Nanobody variants against a Bacillota YbaK domain protein

The starting design is a 123-residue nanobody modelled against a YbaK/aminoacyl-tRNA synthetase-associated domain-containing protein from Bacillota.

Target: MDLAHPEWNAKNLFIRDDKKRHYYLISVKGDKRVDLKTFRKRYGLRALSFASENDLLTIMGLTPGSVTPLGLLNDADCKVHFYLDAEFVGNLIGVHPNDNTATVWLNADTLVNLIKAHGNDVDIVELNG

Starting design: QLQLVETGGGLVKPGGSLRLSCVVSGFFNAITIDAWVRQAPGKELEWVSTILQRRDVKYYEDSVRGRFTISTDNAKNTLYLQMSSLKPEDTAVYYCARFGFGSGGFGSGNGPWGQGTQVTVSS

Co-folded model of the target and the binder:
Amino acid sequence: MDLAHPEWNAKNLFIRDDKKRHYYLISVKGDKRVDLKTFRKRYGLRALSFASENDLLTIMGLTPGSVTPLGLLNDADCKVHFYLDAEFVGNLIGVHPNDNTATVWLNADTLVNLIKAHGNDVDIVELNG
Amino acid sequence: QLQLVETGGGLVKPGGSLRLSCVVSGFFNAITIDAWVRQAPGKELEWVSTILQRRDVKYYEDSVRGRFTISTDNAKNTLYLQMSSLKPEDTAVYYCARFGFGSGGFGSGNGPWGQGTQVTVSS
């Protein structure tokens, strides 16, 4: 609709717990930092680290450098828990489609509805850097 | 190498219909997210529709739901967007895309992006 806002580009973190049993995707505004220790403690999770390249390919059908919440639509078992920063609610979100040189814009509410309709757990959370 | 070629655009009056095609050549990955995106003059790329071929599930942006239909013909390696009840605000260059696979630079014609097809809806 209107001009894109660069601060609404999503940064996407594909995360797993220390047992490699639970997977998370965290989407925040591109300029925000996420401290995984603080995140895990706040939401009662095990110790967290970035998921492997093999996990990214096998679960989301994506390669490194191309992480996007739309990849959750490839998660056939709906095993990834999606955490979306509350700052996106009611706004556009910019996501990278198939390379990091382009940004595609859609309503964040639409993205949430797509992922819920697919079957993944979704939480809208306040994420403070 | 992957190449995407969009066709089917044109000038139509409001209420008209068009069928866009995207022919995919080169490497075909069975794990793909096929999509249409569009860019109106002076605007950023906007997501329009996605199809998950493995699950045969289709998703649409709110403003096009009920008017546009995404589909595929795997025998022809072709993605389609059937557009009906077209409105002036649908005026844009339409691109097919595969989310999460490869990099070829937007608008280059060297996959994973095609060069796009112009749709103009005007009286």
């Amino acid at each position: 609709m209107d001009l894109a806002h660069p601060e609404w580009n999503a940064k996407n973190l594909f995360i797993r717990d220390d047992k490699k049993r639970h997977y998370y995707l965290i989407s925040v505004k591109g300029d925000k930092r996420v401290d995984l220790k603080t995140f895990r403690k706040r939401y009662g999770l095990r110790a967290l680290s970035f998921a492997s390249e093999n996990d990214l390919l096998t679960i989301m059908g994506l390669t490194p450098g191309s992480v996007t919440p739309l990849g959750l639509l490839n998660d056939a078992d709906c095993k990834v828990h999606f955490y979306l920063d509350a700052e996106f609610v009611g706004n556009l979100i910019g996501v990278h489609p198939n390379d990091n040189t382009a940004t595609v814009w859609l309503n964040a509410d639409t993205l949430v509805n797509l992922i819920k309709a697919h079957g993944n757990d979704v939480d809208i959370v306040e994420l403070n850097g | 190498q992957l190449q995407l070629v969009e066709t089917g655009g044109g000038l139509v009056k409001p209420g008209g219909s068009l069928r866009l095609s995207c022919v995919v050549s080169g490497f075909f990955n069975a794990i793909t997210i096929d999509a249409w995106v569009r860019q109106a003059p002076g605007k950023e790329l906007e997501w329009v529709s996605t199809i998950l071929q493995r699950r045969d599930v289709k998703y649409y942006e709110d403003s096009v739901r009920g008017r546009f239909t995404i589909s595929t013909d795997n025998a022809k390696n072709t993605l389609y967007l059937q557009m009906s009840s077209l409105k002036p605000e649908d005026t844009a260059v339409y691109y097919c895309a595969r989310f999460g696979f490869g990099s070829g630079g937007f608008g280059s014609g060297n996959g994973p992006w095609g060069q796009g097809t112009q749709v103009t809806v005007s009286s």

Numbering is sequential along each chain, with no antibody scheme. All structures and binding changes here are computed, and none is confirmed by measurement.

The binder's framework lies along a target strand: binder L45 and W47 form backbone hydrogen bonds with target W105, while binder V37 and L45 cover target V104. In CDR2, L52, R55 and Y59 rest on the target's helical residues L73, H118 and L114, respectively. In CDR3, F99 sits against target L70 and P97, and the backbone of R98 bonds to target N98. Each trial edits the best design so far, called the parent.

Trial 1 makes R55→Y/F99→K, and the predicted verdict is strongly destabilizing for binding. The variant cannot be placed reliably, so its contacts are unknown. Putting a charge where F99 meets the nonpolar target L70 and P97 is a plausible cause, but the change beside target H118 could also contribute.

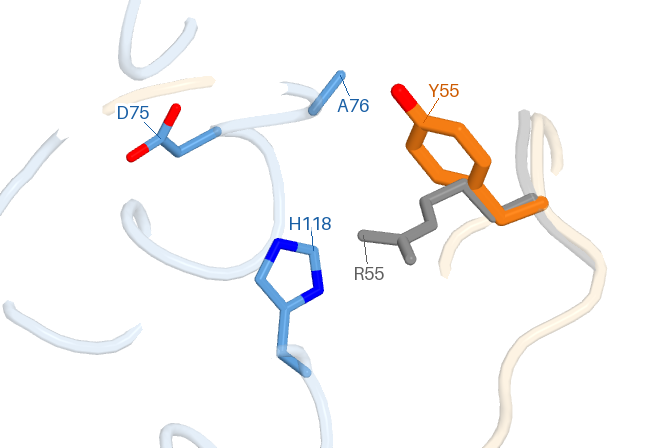
R55→Y laid onto the parent's pose near target D75, A76 and H118, with the old side chain gray, the new one orange and target residues blue. Throughout, dashed lines are the polar contacts of just the one model drawn; the text counts only contacts that most of the models share.

In trial 2, R98→S is predicted to give a better binder than the parent. Serine keeps a backbone hydrogen bond to target N98 and also nestles against that residue. The pose shifts: binder I33 leaves target N74, while binder T50, R55 and F106 gain contacts with target L114, A117 and N98, respectively. The shorter side chain may let the loop settle closer. This variant becomes the parent.

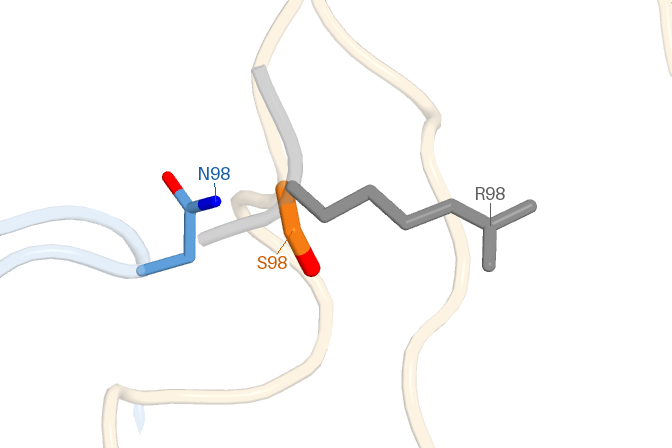
R98→S beside target N98, with the old binder laid onto the new pose.

Trial 3 makes R55→Q/Y59→I, and predicted binding goes up. Glutamine keeps the hydrogen bond to the target H118 backbone and lies against that residue, though the bond to target A117 goes. Isoleucine retains only L114 of the tyrosine's three target partners, but binder L52 gains target L114 and H118, and binder F99 gains target V95. Better seating of these neighbours may explain the result. Neither edit is isolated, and both carry forward.

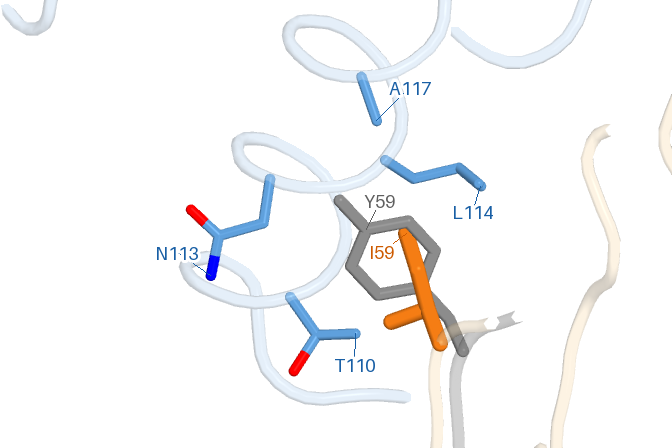
Y59→I beside target T110, N113, L114 and A117.

Trial 4 makes R54→S/F99→R, and the computed consequence for complex formation is a large loss. R54 only grazes the target, and serine finds no lasting partner. Arginine at 99 gives up target L70, V95 and P97 to contact target L73 and bond to its backbone. The pose shifts and binder V37 leaves target V104. Losing the ring from a hydrophobic patch seems the likelier cause.

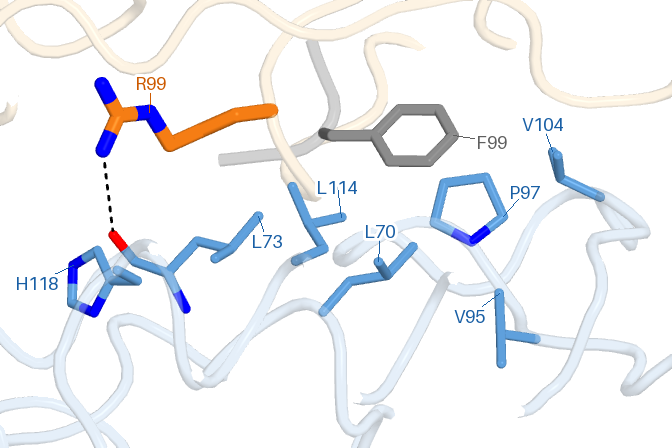
F99→R among target L70, L73, V95, P97 and V104.

With S103→N in place in trial 5, modelled binding is about the same as the parent's. Serine shares a backbone hydrogen bond with target H96 and touches target D99 and N100, whereas asparagine merely brushes target G61, L62 and T63. The contacts do not explain why this costs so little. The parent stays.

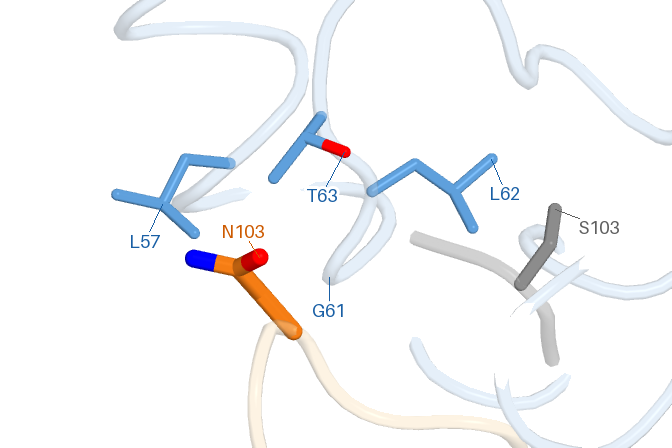
S103→N near target G61, L62 and T63, with the old binder laid onto the new pose.

Trial 6 changes the binder by L52→I/S98→T, with no net effect expected on binding. Isoleucine holds target A117 and H118 but loses target L114, which binder W47 picks up. Threonine preserves the backbone bond to target N98. Both edits keep much the same chemistry, and neither is adopted.

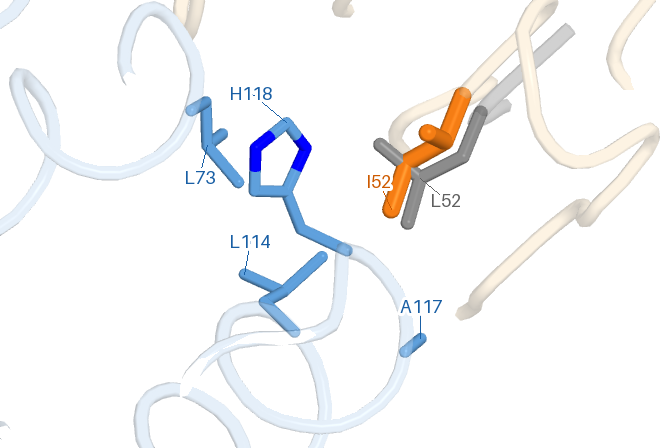
L52→I beside target L73, L114, A117 and H118.

Trial 7 makes T50→S, which is predicted to be neutral for binding. Removing the methyl group reduces contact with target L114 to a light touch, suggesting that this contact contributes little. The parent keeps T50.

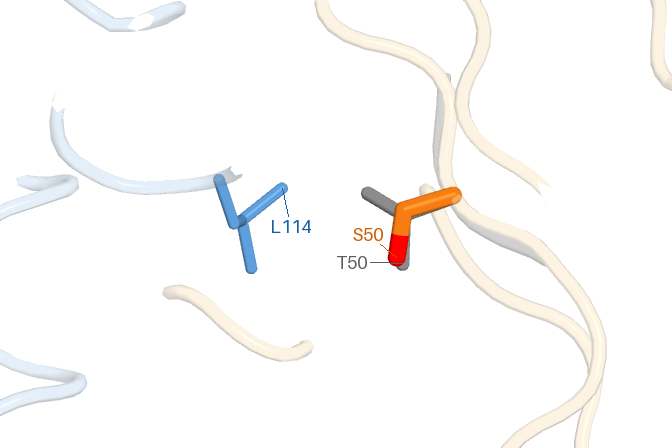
T50→S beside target L114.

In trial 8, S103→T is predicted to leave the binder on a par with the parent. Threonine loses serine's contacts with the target loop around H96 and N100, and binder F106 leaves target N98. As in trial 5, the contacts of position 103 appear dispensable.

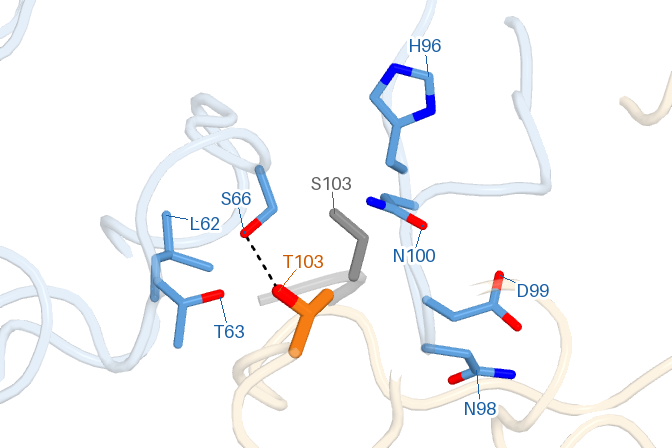
S103→T near target H96, N98, D99 and N100.

Trial 9 makes L52→Y/S108→Y, and predicted binding goes down. Y52 keeps leucine's partners, adds target L73 and bonds to the target L114 backbone. Y108 loses serine's hydrogen bond to target N100. Elsewhere, binder W47 and F99 trade target L106 and V95, respectively, for target L114. The added bulk may disturb neighbouring packing, though either tyrosine could be responsible.

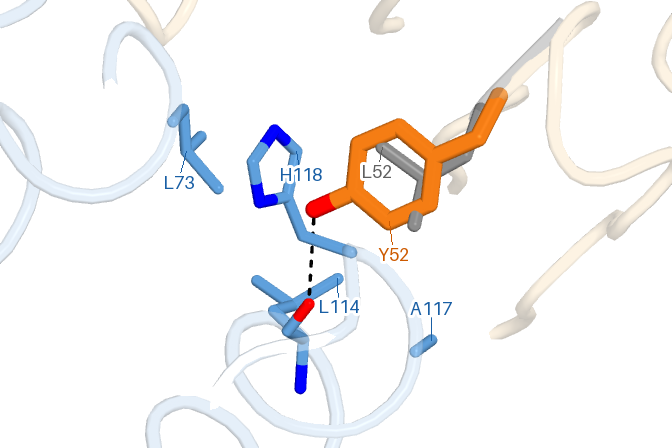
L52→Y beside target L73, L114, A117 and H118.

In trial 10, G107→D makes no appreciable difference to modelled complex formation. Glycine only skims target D99 and N100, and aspartate has no steady partner, so its charge probably stays in solvent. Binder F101 gains a backbone bond to target N98, without evident benefit.

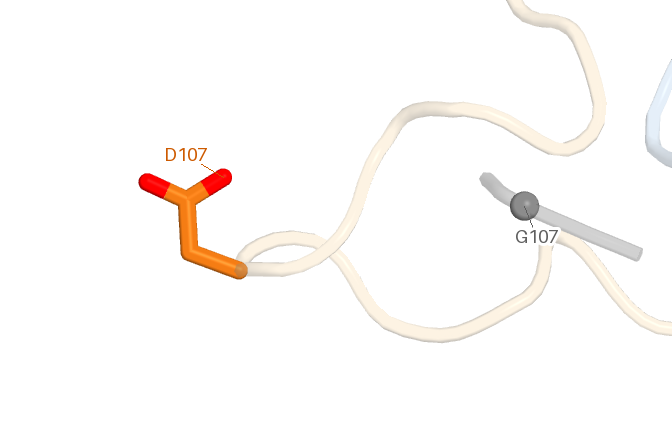
G107→D with the old binder laid onto the new pose and no target residue close enough to draw.

With L52→W/Q55→W in place in trial 11, predicted binding is far weaker than the parent's. Both original residues contact target H118, and L52 also covers target L114 and A117. No dependable pose emerges for the variant. Two large indole rings may be more than this helix end can accommodate.

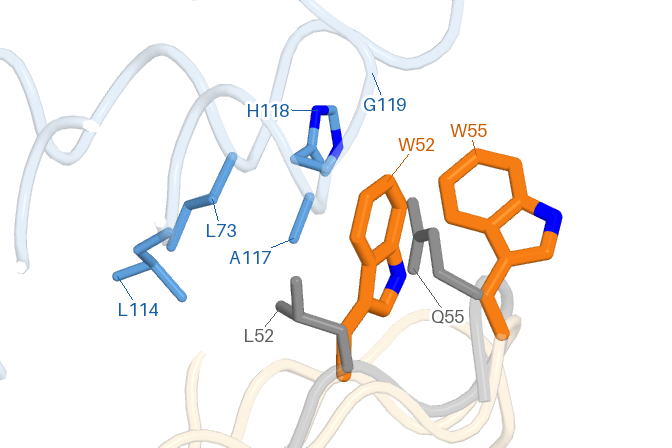
L52→W/Q55→W laid onto the parent's pose near target L73, L114, A117, H118 and G119.

Trial 12 changes the binder by F99→R/G107→P, and severe impairment of binding is predicted. Arginine again exchanges target L70, V95 and P97 for target L73. Proline makes no lasting contact and may restrict CDR3, which loses contacts with target N98, D99 and N100. Every variant so far with a positive charge at 99 fares badly, which implicates that position, although each carries a second edit.

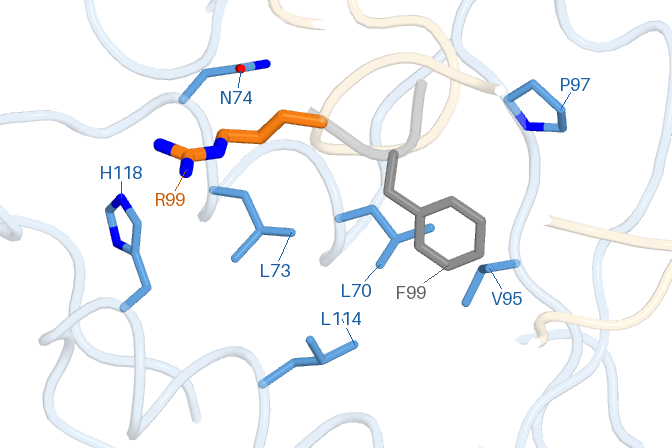
F99→R among target L70, L73, N74, V95 and P97.

Trial 13 makes N110→G, and the computed verdict is neutral for binding. Asparagine has only a glancing contact with target D99 and glycine has none that persists, so there seems little to lose.

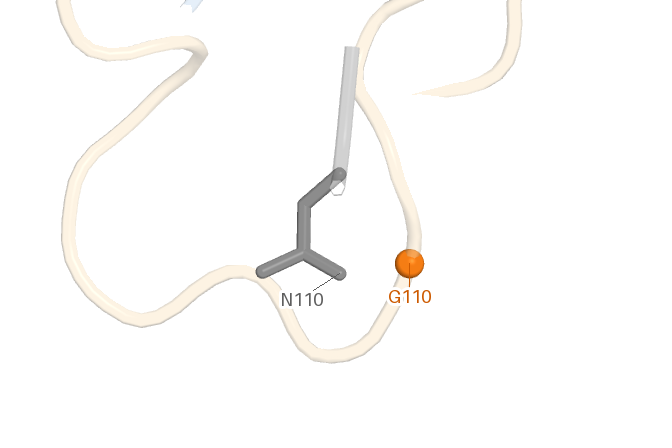
N110→G, with no target residue close enough to draw.

In trial 14, F99→W/G102→R is predicted to leave binding level with the parent's. Tryptophan keeps phenylalanine's partners and extends to target L73, V104 and L114, while arginine reaches target G61 and N74. Binder S103 and F106 lose contacts with target N100 and N98, perhaps offsetting these additions. The hydrophobic patch appears to accept a larger ring, but the pair is not kept.

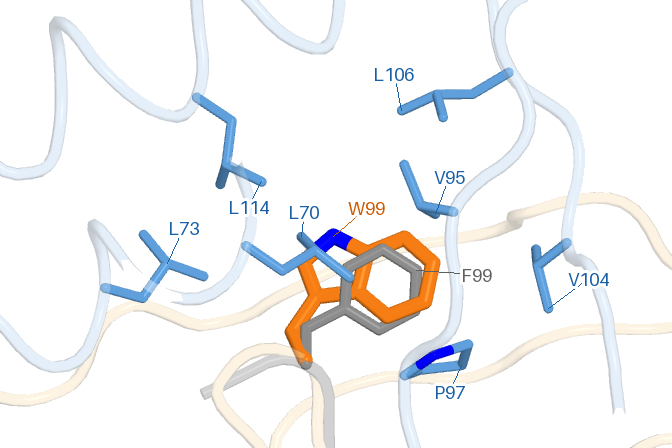
F99→W among target L70, L73, V95, P97, V104 and L114.

Trial 15 makes S108→T, and predicted binding stays put. The hydrogen bond to target N100 gives way to a faint contact with target T63, while binder K43 forms a salt bridge with target D2. Either these changes balance or neither matters much. The parent is still the trial 3 design.

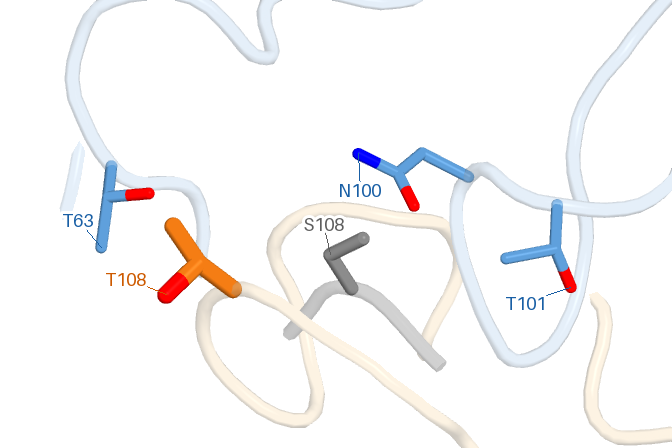
S108→T near target T63, N100 and T101.

Trial 16 makes I59→F/S98→R, and the predicted consequence for complex formation is a gain. Phenylalanine spans target N113, L114 and A117, where isoleucine reaches only L114. Arginine bonds to target N74, replacing serine's backbone bond to target N98. The pose shifts, and binder D62, G100 and G102 gain hydrogen bonds to target N107, P97 and N98, respectively, though some CDR3 packing is lost. Since serine outranks arginine in trial 2, F59 may supply the benefit, but arginine could also suit the new pose. Both edits are kept.

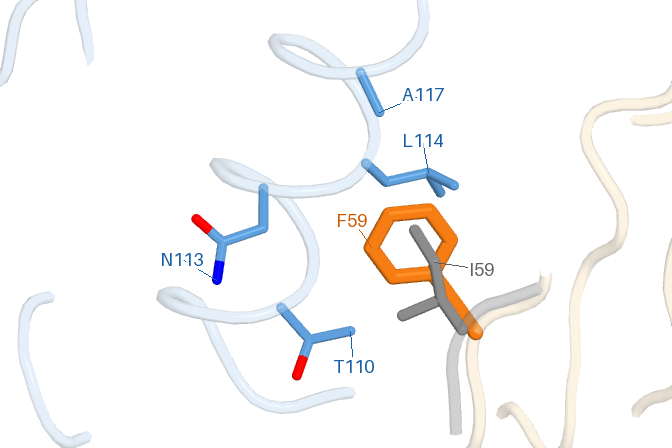
I59→F beside target T110, N113, L114 and A117.

The trial 16 design is the best overall, with a confidently modelled interface and predicted binding far better than the start's. Because position 98 returns to arginine, its net edits are R55→Q/Y59→F.

Final design: QLQLVETGGGLVKPGGSLRLSCVVSGFFNAITIDAWVRQAPGKELEWVSTILQRQDVKFYEDSVRGRFTISTDNAKNTLYLQMSSLKPEDTAVYYCARFGFGSGGFGSGNGPWGQGTQVTVSS

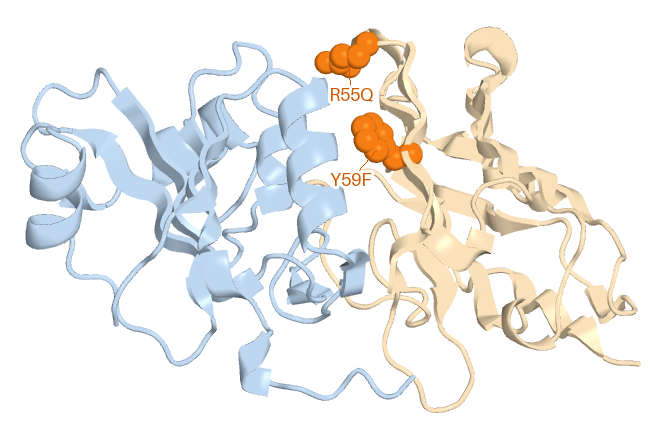
The whole final complex, with the target pale blue, the binder pale orange and the side chains that differ from the start as orange spheres.

The predictions favor a binder that pairs its L45 and W47 backbone with target W105 and covers target V104 and L106 with nonpolar framework side chains. They favor an aromatic ring at binder 99, against target L70 and P97: phenylalanine serves, and tryptophan appears tolerated. Along the target helix from N113 to H118, the preferred combination is a medium aliphatic residue at binder 52, glutamine at 55 to bond with the target backbone, and phenylalanine at 59, although this evidence comes from paired edits. Binder 98 makes a hydrogen bond as serine, threonine or arginine, and the best choice may depend on the pose.

Modest edits at binder 50, 103, 107, 108 and 110 make little predicted difference. The changes to avoid, each seen only alongside another edit, are a positive charge at 99 and bulky aromatics at 52 or 55, with tyrosine at 108 and proline at 107 also suspect.